Designing an antibody against a hemerythrin-like protein

An arginine, set between a serine and a tryptophan on one helix, marks the site considered here on a hemerythrin-like metal-binding protein from Pseudodesulfovibrio. Arginine offers a partner a positive charge, hydrogen bond donors and a long stem to rest against.

The target sequence is: MGLIDWDETMSVGVEEIDIQHRQLILLVNESYEALQRHDEDKIPALLEKMKEYAAVHFETEESYMKRNNYPGLEAHKLKHVRFKKDVEEFQQKKYEKTNLSKLFVYLSRWLTRHIMDEDKRYTVYMRSKA

The binder is an antibody Fv with a heavy chain (HC) and a light chain (LC), and it starts as: VH: EVQLVESGGGLVQPGGSLRLSCAASGFTFSRYTMHWVRQATGKGLEWVSGILPLGGTFYPDSVKGRFTISRENAKNSLYLQMNSLRAGDTAVYYCARDEADEDLPGIIMDVWGQGTTVTVSS VL: DIQMTQSPSTLSASVGDRVTITCRASQSIDDELAWYQQKPGKAPKLLIYKASNLQSGVPSRFSGSGSGTEFTLTISSLQPDDFATYYCKQDLLPPTFGQGTKVEIK

Predicted starting complex, target first:
């Protein structure tokens, strides 16, 4: 059982973005499963993969918003920057179970808000222009 | 006004099952992590389950495998399916909203319902 | 799991008294601690989050302090509405509560 289970209510209506959201969820879930199995040695590499994919995903979203003149682009970019900084701060702490528990609660909440609120807001805006 | 209203409590025999419901109103339910917390008569509080907005679930060892938390975001409803009930599960069960977001990591239960009573007795 | 130990278990006090309740964690939890108030027959109410931040609508006579393993809830001047049971809770997964401190009228 994953930390986050995809369902269709999470779709933002843009196929490339939905595919990337599913992949980001898979990476987060893989890292969480490693914690549950006491395979903590694997978590640093998995979190680096998650960070790298998140950067690719953020570039895709920001390009989409820019091409479509989304007025909330700069505010959205700031949330992406804050995510990167927060994950790096968690990584600076040792990979103890207490710190990892905080990180996975943070990731799950951030992804939920990112997908269900922030990303839906811009895709709703884009549809109103069509 | 933010409200949580629990229901479904009652008297059940050991080994039995019961399903609790929590109706939420006054906030965007789908954005919040939700929890069940229980309290035996004259005792302290014990967290028994949590569920993330997108469906990830958490359980302490005391209920893992016996309790299942779920939610229906479209109905603003949270559920707790309790199976294989024991006398030690007798308590008031509270539904609680988790206020924490990306700026406040951790589990912070800011809104609670008034609870529903489960009695497990032969 | 992280165990939370409160002291005292029961405290008798008069209106106007300064009341101090202590909570100890079995391992460091940084500032990830909340305080709750519960009156008989009622649900808990959040007072303090992240060790020292006052929840909206909570009177300023309540304050929290501490970090790491030692935490304190202080009521600067006890009021009639403050006779209740107080719980600390650590905010990590799985969250755990202290056993409670009952504040009674003297």
């Amino acid at each position: 059982m994953g930390l986050i289970d995809w369902d269709e209510t999470m779709s933002v209506g843009v196929e490339e973005i939905d595919i990337q959201h599913r992949q980001l969820i898979l990476l987060v879930n893989e890292s969480y499963e490693a914690l549950q199995r006491h395979d903590e040695d694997k978590i640093p590499a998995l979190l680096e993969k998650m960070k790298e994919y998140a950067a690719v995903h953020f570039e895709t979203e920001e390009s989409y918003m820019k091409r479509n003149n989304y007025p909330g682009l700069e505010a959205h970019k700031l949330k992406h920057v804050r995510f990167k900084k927060d994950v790096e701060e968690f990584q600076q702490k040792k990979y103890e179970k207490t710190n990892l528990s905080k990180l996975f609660v943070y990731l799950s909440r951030w992804l939920t808000r990112h997908i269900m609120d922030e990303d839906k807001r811009y895709t709703v805006y884009m549809r109103s222009k069509a | 006004e933010v409200q949580l209203v629990e229901s479904g409590g009652g008297l059940v025999q050991p080994g039995g099952s019961l399903r609790l419901s929590c109706a939420a109103s006054g906030f965007t339910f789908s954005r919040y992590t939700m929890h069940w917390v229980r309290q035996a008569t004259g005792k302290g509080l014990e967290w028994v389950s949590g569920i993330l907005p997108l469906g990830g679930t958490f359980y302490p060892d005391s209920v893992k495998g016996r309790f299942t938390i779920s939610r229906e975001n479209a109905k603003n409803s949270l559920y707790l399916q309790m199976n294989s009930l024991r006398a030690g599960d007798t308590a008031v069960y509270y539904c609680a909203r988790d206020e924490a977001d990306e700026d406040l990591p951790g589990i912070i239960m800011d809104v609670w319902g008034q609870g529903t009573t489960v009695t497990v007795s032969s | 799991d992280i165990q939370m130990t409160q002291s005292p278990s029961t405290l008798s006090a008069s209106v106007g008294d300064r009341v101090t309740i202590t909570c100890r964690a079995s391992q460091s939890i940084d500032d990830e601690l909340a305080w709750y108030q519960q009156k008989p027959g009622k649900a808990p109410k959040l007072l303090i989050y992240k060790a020292s931040n006052l929840q909206s609508g909570v009177p300023s006579r309540f304050s929290g302090s501490g970090s790491g393993t030692e935490f304190t809830l202080t009521i600067s001047s006890l009021q009639p509405d403050d006779f209740a049971t107080y719980y600390c809770k650590q905010d990590l997964l799985p969250p755990t509560f202290g056993q409670g401190t009952k504040v009674e009228i003297k």

Every structure here is computed, and every effect on binding comes from how a prediction rates the interface, with nothing measured. Numbering runs sequentially along each chain and follows no antibody convention. Residues marked HC or LC belong to the binder, and all others to the target. Each design is built on, and compared with, the best so far, called the working design. At first this is the starting antibody, which the calculation cannot place reliably on the target.

Design 1 puts phenylalanine in place of HC Leu52, histidine in place of HC Gly106 and phenylalanine in place of LC Leu92, and it ranks far higher. A defined complex now appears. HC Phe52, in the binding loop CDR-H2, rests against Leu3 and Ser108. HC His106, in CDR-H3, makes a backbone hydrogen bond to Arg109, and LC Phe92, in CDR-L3, lies against Thr98, Ser101 and Lys102. Flat rings may cover this helical surface better than leucines do, although the credit cannot be divided among mutations made together. This becomes the working design.

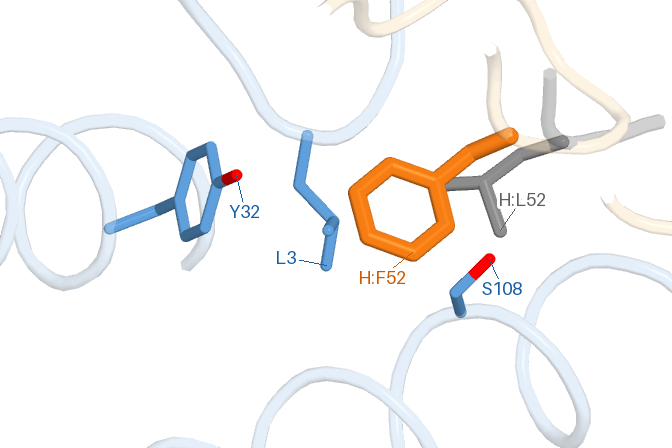
Phenylalanine in place of HC Leu52 near Leu3, Tyr32 and Ser108, with the old side chain gray, the new one orange and target residues blue. In every panel, a dashed line is a polar contact in that particular model; the discussion ignores those that don't recur across predictions.

Design 2, with tryptophan in place of HC Phe58, histidine in place of HC Tyr59 and tyrosine in place of LC Leu93, is strongly disfavored by the calculation. Beforehand, HC Phe58 and HC Tyr59 of CDR-H2 only graze Tyr32 and Met1, respectively, while LC Leu93 of CDR-L3 has a backbone hydrogen bond to Ser101. Afterward, no reliable complex remains. The larger rings may crowd the interface, but the cause is unresolved, and the mutations are dropped.

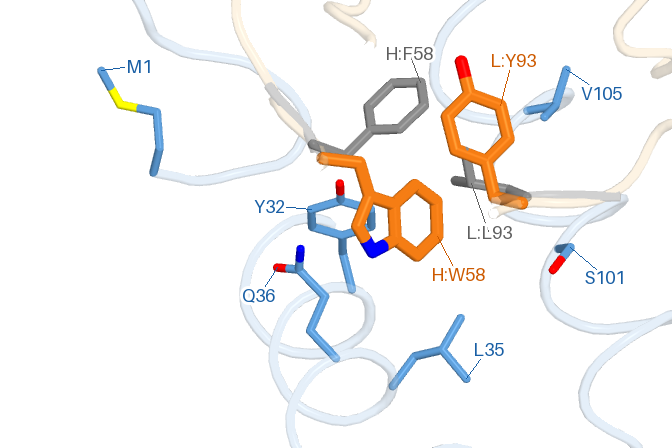
Tyrosine in place of LC Leu93 and tryptophan in place of HC Phe58, with target residues including Tyr32, Leu35, Gln36 and Ser101.

Design 3 has tyrosine in place of HC Phe52, isoleucine in place of HC Tyr59 and phenylalanine in place of HC Leu104, and it is far inferior by the score. In the working design, HC Phe52 meets Leu3 and Ser108, and HC Leu104 of CDR-H3 makes a backbone hydrogen bond to Arg109. The variant cannot be placed with confidence. Burying a tyrosine hydroxyl without a partner could be costly, though either of the other mutations might be responsible.

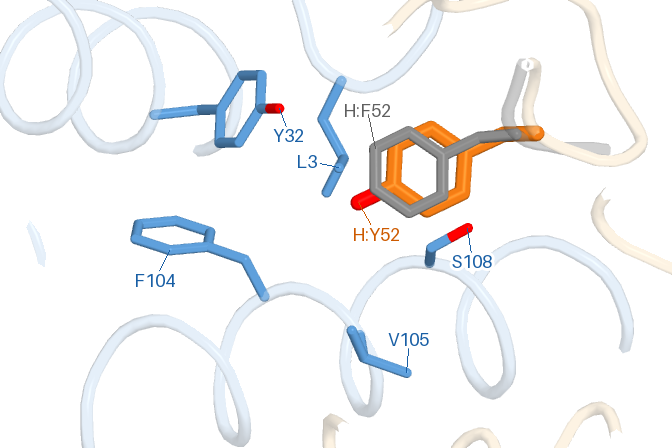
Tyrosine in place of HC Phe52, laid onto the earlier design's pose beside target Leu3, Tyr32, Phe104, Val105 and Ser108.

Design 4 carries tyrosine in place of HC Gly56 and is predicted to weaken binding greatly. The glycine, in CDR-H2, forms a main-chain to main-chain hydrogen bond with Leu3, and with tyrosine the antibody finds no settled position. Glycine permits backbone shapes that other residues resist, so this mutation may disturb the pairing without supplying enough in return. The working design is unchanged.

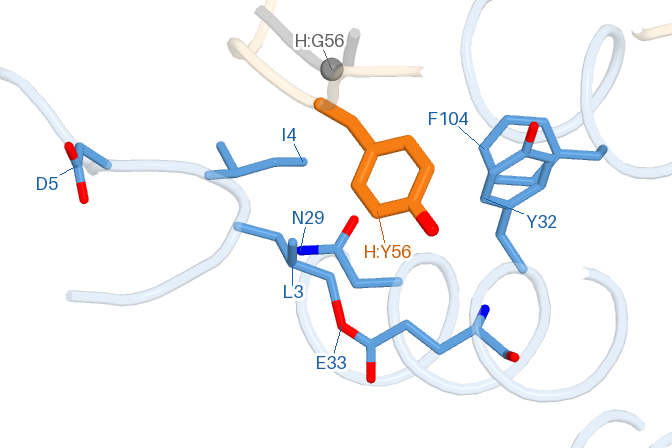
Tyrosine in place of HC Gly56, with target residues including Leu3, Ile4, Asn29, Tyr32 and Phe104.

Design 5 introduces arginine in place of HC Leu54, glutamate in place of HC Asp101 and arginine in place of HC Pro105. It ranks far lower. HC Leu54, in CDR-H2, nestles among Ile4, Met10, Thr112 and Met116 and pairs its backbone with that of Asp5. In CDR-H3, HC Asp101 has a backbone hydrogen bond to Arg109, and HC Pro105 touches Phe90, Lys102 and Tyr106. The variant yields no dependable structure, plausibly because it brings charges to largely nonpolar contacts, and it is set aside.

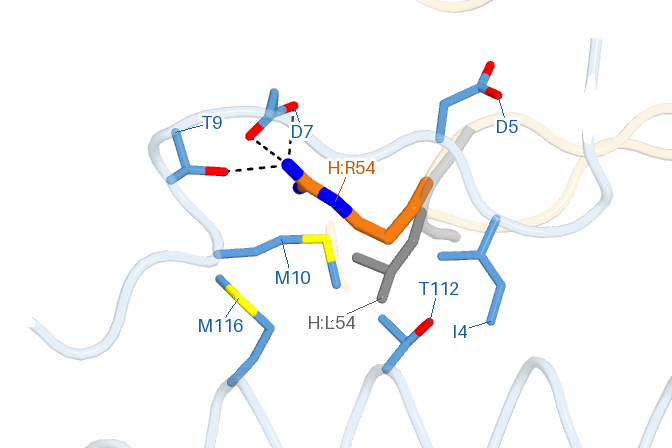
Arginine in place of HC Leu54, with target residues including Ile4, Asp5, Met10, Thr112 and Met116.

In design 6, glycine in place of HC Arg31 is predicted to be very harmful. This CDR-H1 arginine forms a salt bridge, a pairing of opposite charges, with Asp117, but it also sits near the positive Arg113. Without it, the placement of the antibody becomes uncertain. The bridge probably outweighs the repulsion, and glycine may also loosen the loop. The arginine stays.

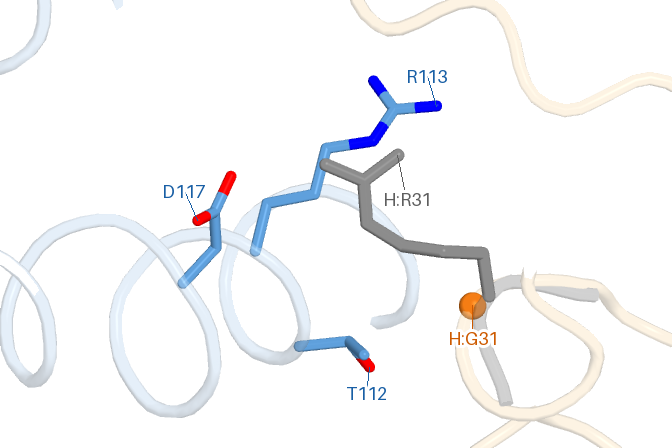
Glycine in place of HC Arg31, beside target Thr112, Arg113 and Asp117.

In design 7, histidine in place of HC Ser30 is predicted to be helpful. The serine, also in CDR-H1, only brushes Thr112, whereas the histidine settles against Met116. A ring reaches farther than a hydroxyl and gives methionine a flat face to lie on, which may explain the gain. HC His30 joins the working design.

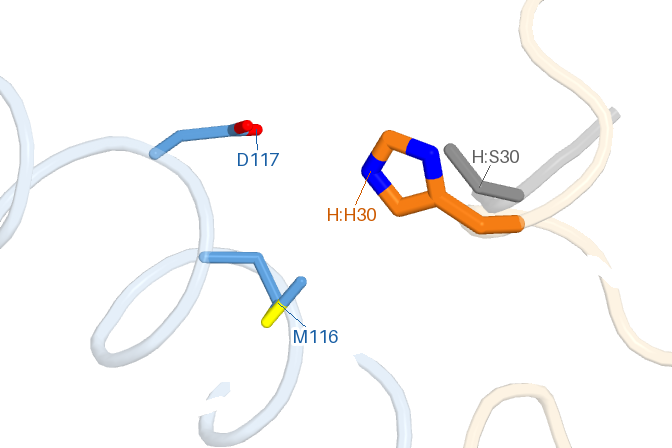
Histidine in place of HC Ser30, beside target Met116 and Asp117.

Design 8 combines leucine in place of HC Phe52, aspartate in place of HC Leu104 and isoleucine in place of LC Phe92, and the calculation strongly disfavors it. In the current working design, HC Phe52 contacts Leu3, Tyr32, Val105 and Ser108, LC Phe92 covers Thr98, Ser101 and Lys102, and HC Leu104 keeps its backbone bond to Arg109. No trustworthy complex survives the mutations. Losing the rings is a reasonable explanation, but so is the new charge in CDR-H3.

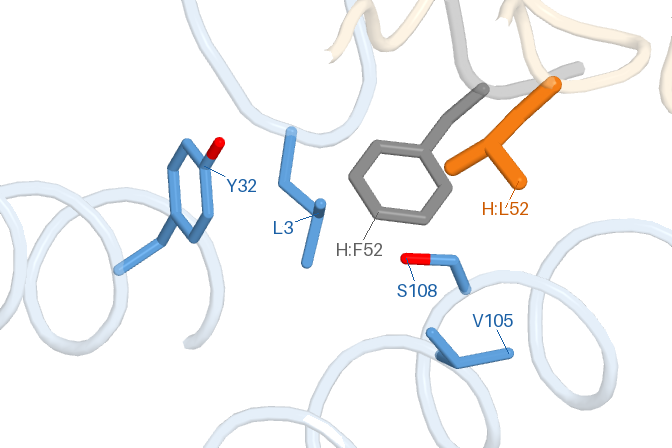
Leucine in place of HC Phe52, beside target Leu3, Tyr32, Val105 and Ser108.

Design 9, with leucine in place of HC Pro105 and isoleucine in place of LC Leu93, is far inferior by the score. The proline rests on Lys102 and Tyr106, while its replacement rests on Phe90 and Tyr106. LC Ile93 preserves the backbone bond to Ser101. Elsewhere, LC Asp30 gains a salt bridge to Lys102, but HC Glu102 loses contact with Tyr106 and HC Asp103 loses its bridge to Arg82. These losses suggest a shift in CDR-H3, and neither mutation is kept.

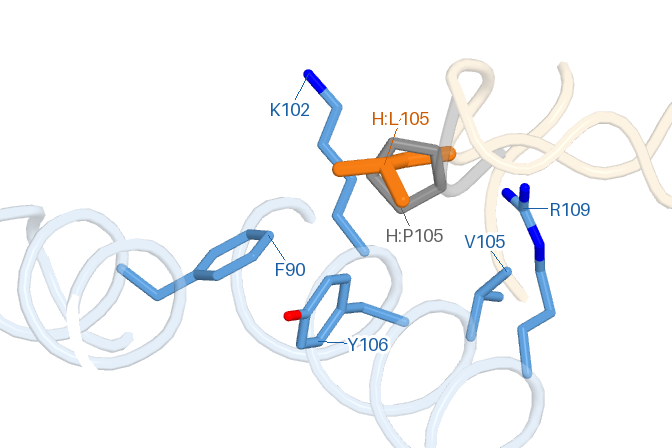
Leucine in place of HC Pro105, beside target Phe90, Lys102, Val105, Tyr106 and Arg109.

Design 10 puts aspartate in place of HC Leu54, lysine in place of HC Asp101 and tyrosine in place of HC Asp103, and it ranks far lower. The variant has no credible position on the target. Aspartate would seem a poor match for Ile4, Met10 and Met116, which surround the leucine. However, the design also reverses a charge beside Arg109 and removes the partner of Arg82, so no single mutation can be blamed.

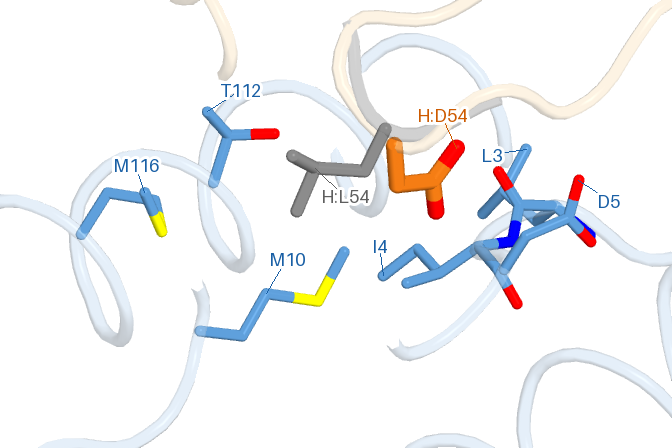
Aspartate in place of HC Leu54, laid onto the earlier design's pose with target residues including Ile4, Met10, Thr112 and Met116.

Design 11 pairs serine in place of HC His30 with leucine in place of HC Pro105 and is predicted to weaken binding sharply. The serine gives up Met116 and finds no lasting partner. The leucine again trades Lys102 for Phe90, and again HC Glu102 parts from Tyr106 and HC Asp103 from Arg82. A new contact between HC Phe58 and Tyr32 evidently does not compensate, and the working design stands.

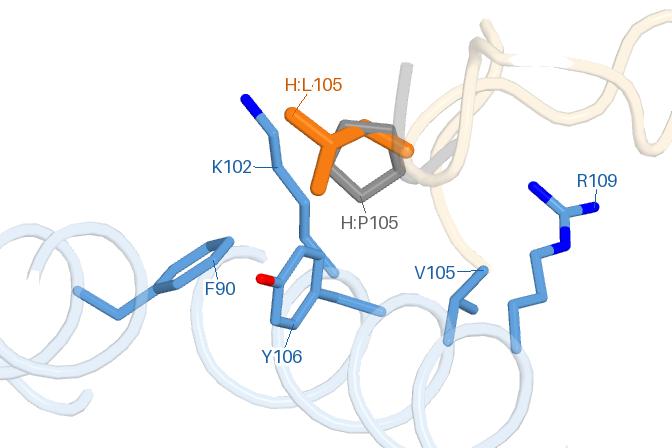
Leucine in place of HC Pro105 in design 11, with target Phe90, Lys102, Val105, Tyr106 and Arg109.

Design 12 has only leucine in place of HC Pro105, which is predicted to be very harmful by itself. The leucine retains Lys102 and Tyr106 and adds Phe90, yet HC Glu102 once more loses Tyr106. That loss recurs in every design with this leucine, whereas the loss of the Arg82 bridge does not. Proline restricts the backbone, so its likely role is to hold CDR-H3 in a shape that positions its neighbors. It is retained.

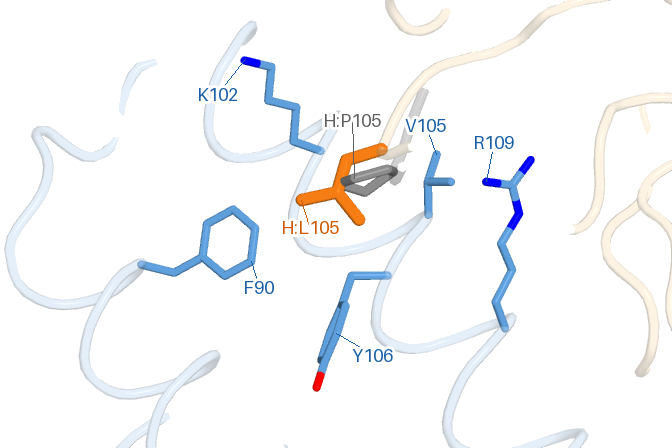
Leucine in place of HC Pro105 as a single mutation, near target Phe90, Lys102, Val105, Tyr106 and Arg109.

Design 13 has lysine in place of HC Phe52 and leucine in place of LC Phe92, and it is heavily disfavored by the calculation. The HC ring against Leu3, Tyr32, Val105 and Ser108 is gone, as is the LC ring against Thr98, Ser101 and Lys102, and the complex is no longer well defined. This fits a preference for phenylalanine at these positions, although neither is ever changed alone.

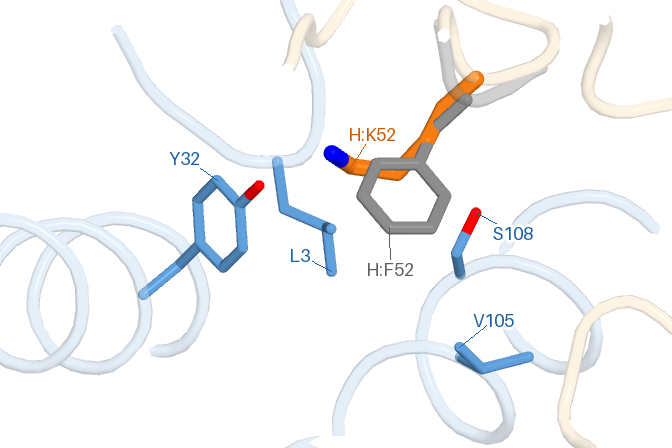
Lysine in place of HC Phe52, laid onto the earlier design's pose beside target Leu3, Tyr32, Val105 and Ser108.

Design 14 has tyrosine in place of HC Gly55 and tryptophan in place of HC Gly56, and it is far superior by the score. HC Gly55 only skims Leu3 and Asp5, and the tyrosine makes no consistent contact. HC Trp56 exchanges the glycine's backbone bond with Leu3 for a seat among Ile4, Val28, Asn29, Tyr32, Phe104 and Ser108, with a hydrogen bond to Asn29. Tryptophan suits such a mostly nonpolar patch because its broad ring system also carries a hydrogen bond donor.

The surrounding contacts adjust. HC Phe52 leaves Leu3 and Tyr32 for Phe104, HC Leu54 loses its backbone bond to Asp5 and gains Leu111, and HC Arg31 now presses against Asp117. Unlike tyrosine in design 4, tryptophan may bury enough surface to repay the lost backbone pairing, though HC Tyr55 could also help by reshaping the loop. Both mutations enter the working design.

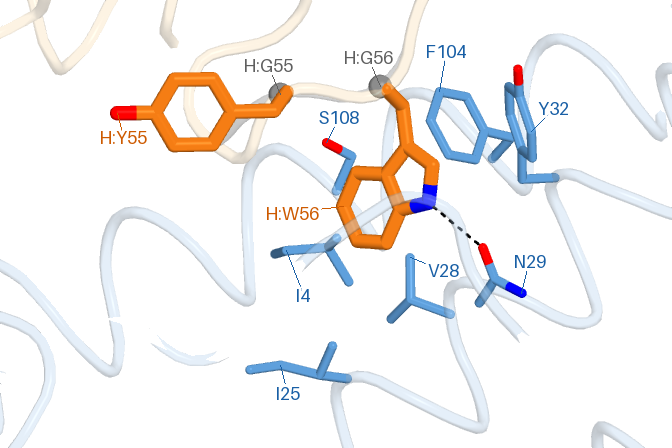
Tryptophan in place of HC Gly56 and tyrosine in place of HC Gly55, with target residues including Ile4, Val28, Asn29, Tyr32 and Phe104.

In design 15, arginine in place of HC Asp103 is predicted to be harmless, ranking about level with the working design. The aspartate bridges to Arg82 but lies near the negative Asp86. Arginine gives up both the attraction and the repulsion, and comes near the positive Arg113. These effects may roughly cancel, and the mutation is not carried forward.

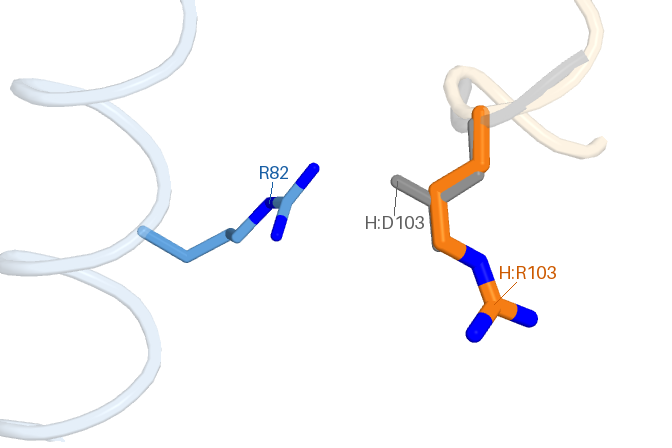
Arginine in place of HC Asp103, beside target Arg82.

Design 14 is the best overall and ranks far higher than the start. It carries HC His30, HC Phe52, HC Tyr55, HC Trp56, HC His106 and LC Phe92, and its interface is predicted with confidence.

Its sequence is: VH: EVQLVESGGGLVQPGGSLRLSCAASGFTFHRYTMHWVRQATGKGLEWVSGIFPLYWTFYPDSVKGRFTISRENAKNSLYLQMNSLRAGDTAVYYCARDEADEDLPHIIMDVWGQGTTVTVSS VL: DIQMTQSPSTLSASVGDRVTITCRASQSIDDELAWYQQKPGKAPKLLIYKASNLQSGVPSRFSGSGSGTEFTLTISSLQPDDFATYYCKQDFLPPTFGQGTKVEIK

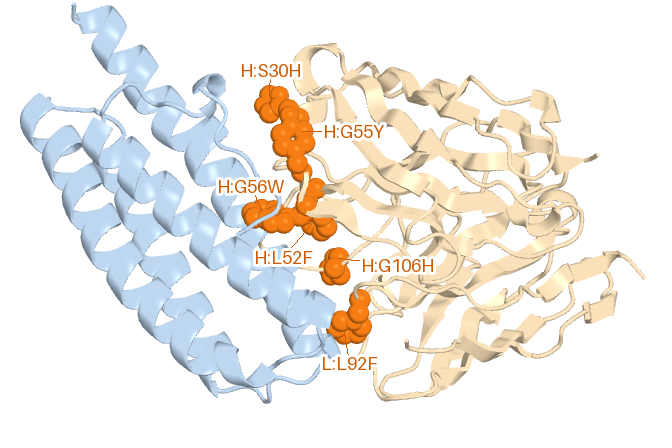
The whole final complex, with the target pale blue, the binder pale orange and side chains that differ from the start as orange spheres.

The predictions favor a binder that covers the target's nonpolar surface with CDR-H2. That means tryptophan at HC 56, accompanied by tyrosine at HC 55, phenylalanines at HC 52 and HC 58 around Phe104, and leucine at HC 54 against Met10 and Leu111. LC Phe92 and LC Leu93 extend this cover around Ser101. Histidine is preferred to serine at HC 30, although its Met116 contact is not evident in the final complex.

The predictions also favor a CDR-H3 that keeps HC Pro105 and holds Arg109 through a salt bridge from HC Asp98 and backbone hydrogen bonds from HC Glu99, HC Leu104 and HC His106. Nearby, HC Arg31 pairs with Asp117, HC Glu102 with Arg113, LC Glu32 with Lys102 and LC Asp1 with Lys97, while HC 103 tolerates either charge. The clearest things to avoid are glycine at HC 31, leucine at HC 105 and tyrosine alone at HC 56. Charged residues at HC 52, HC 54, HC 104 or HC 105, and loss of the ring at LC 92, also look unfavorable, though that evidence comes only from combined mutations.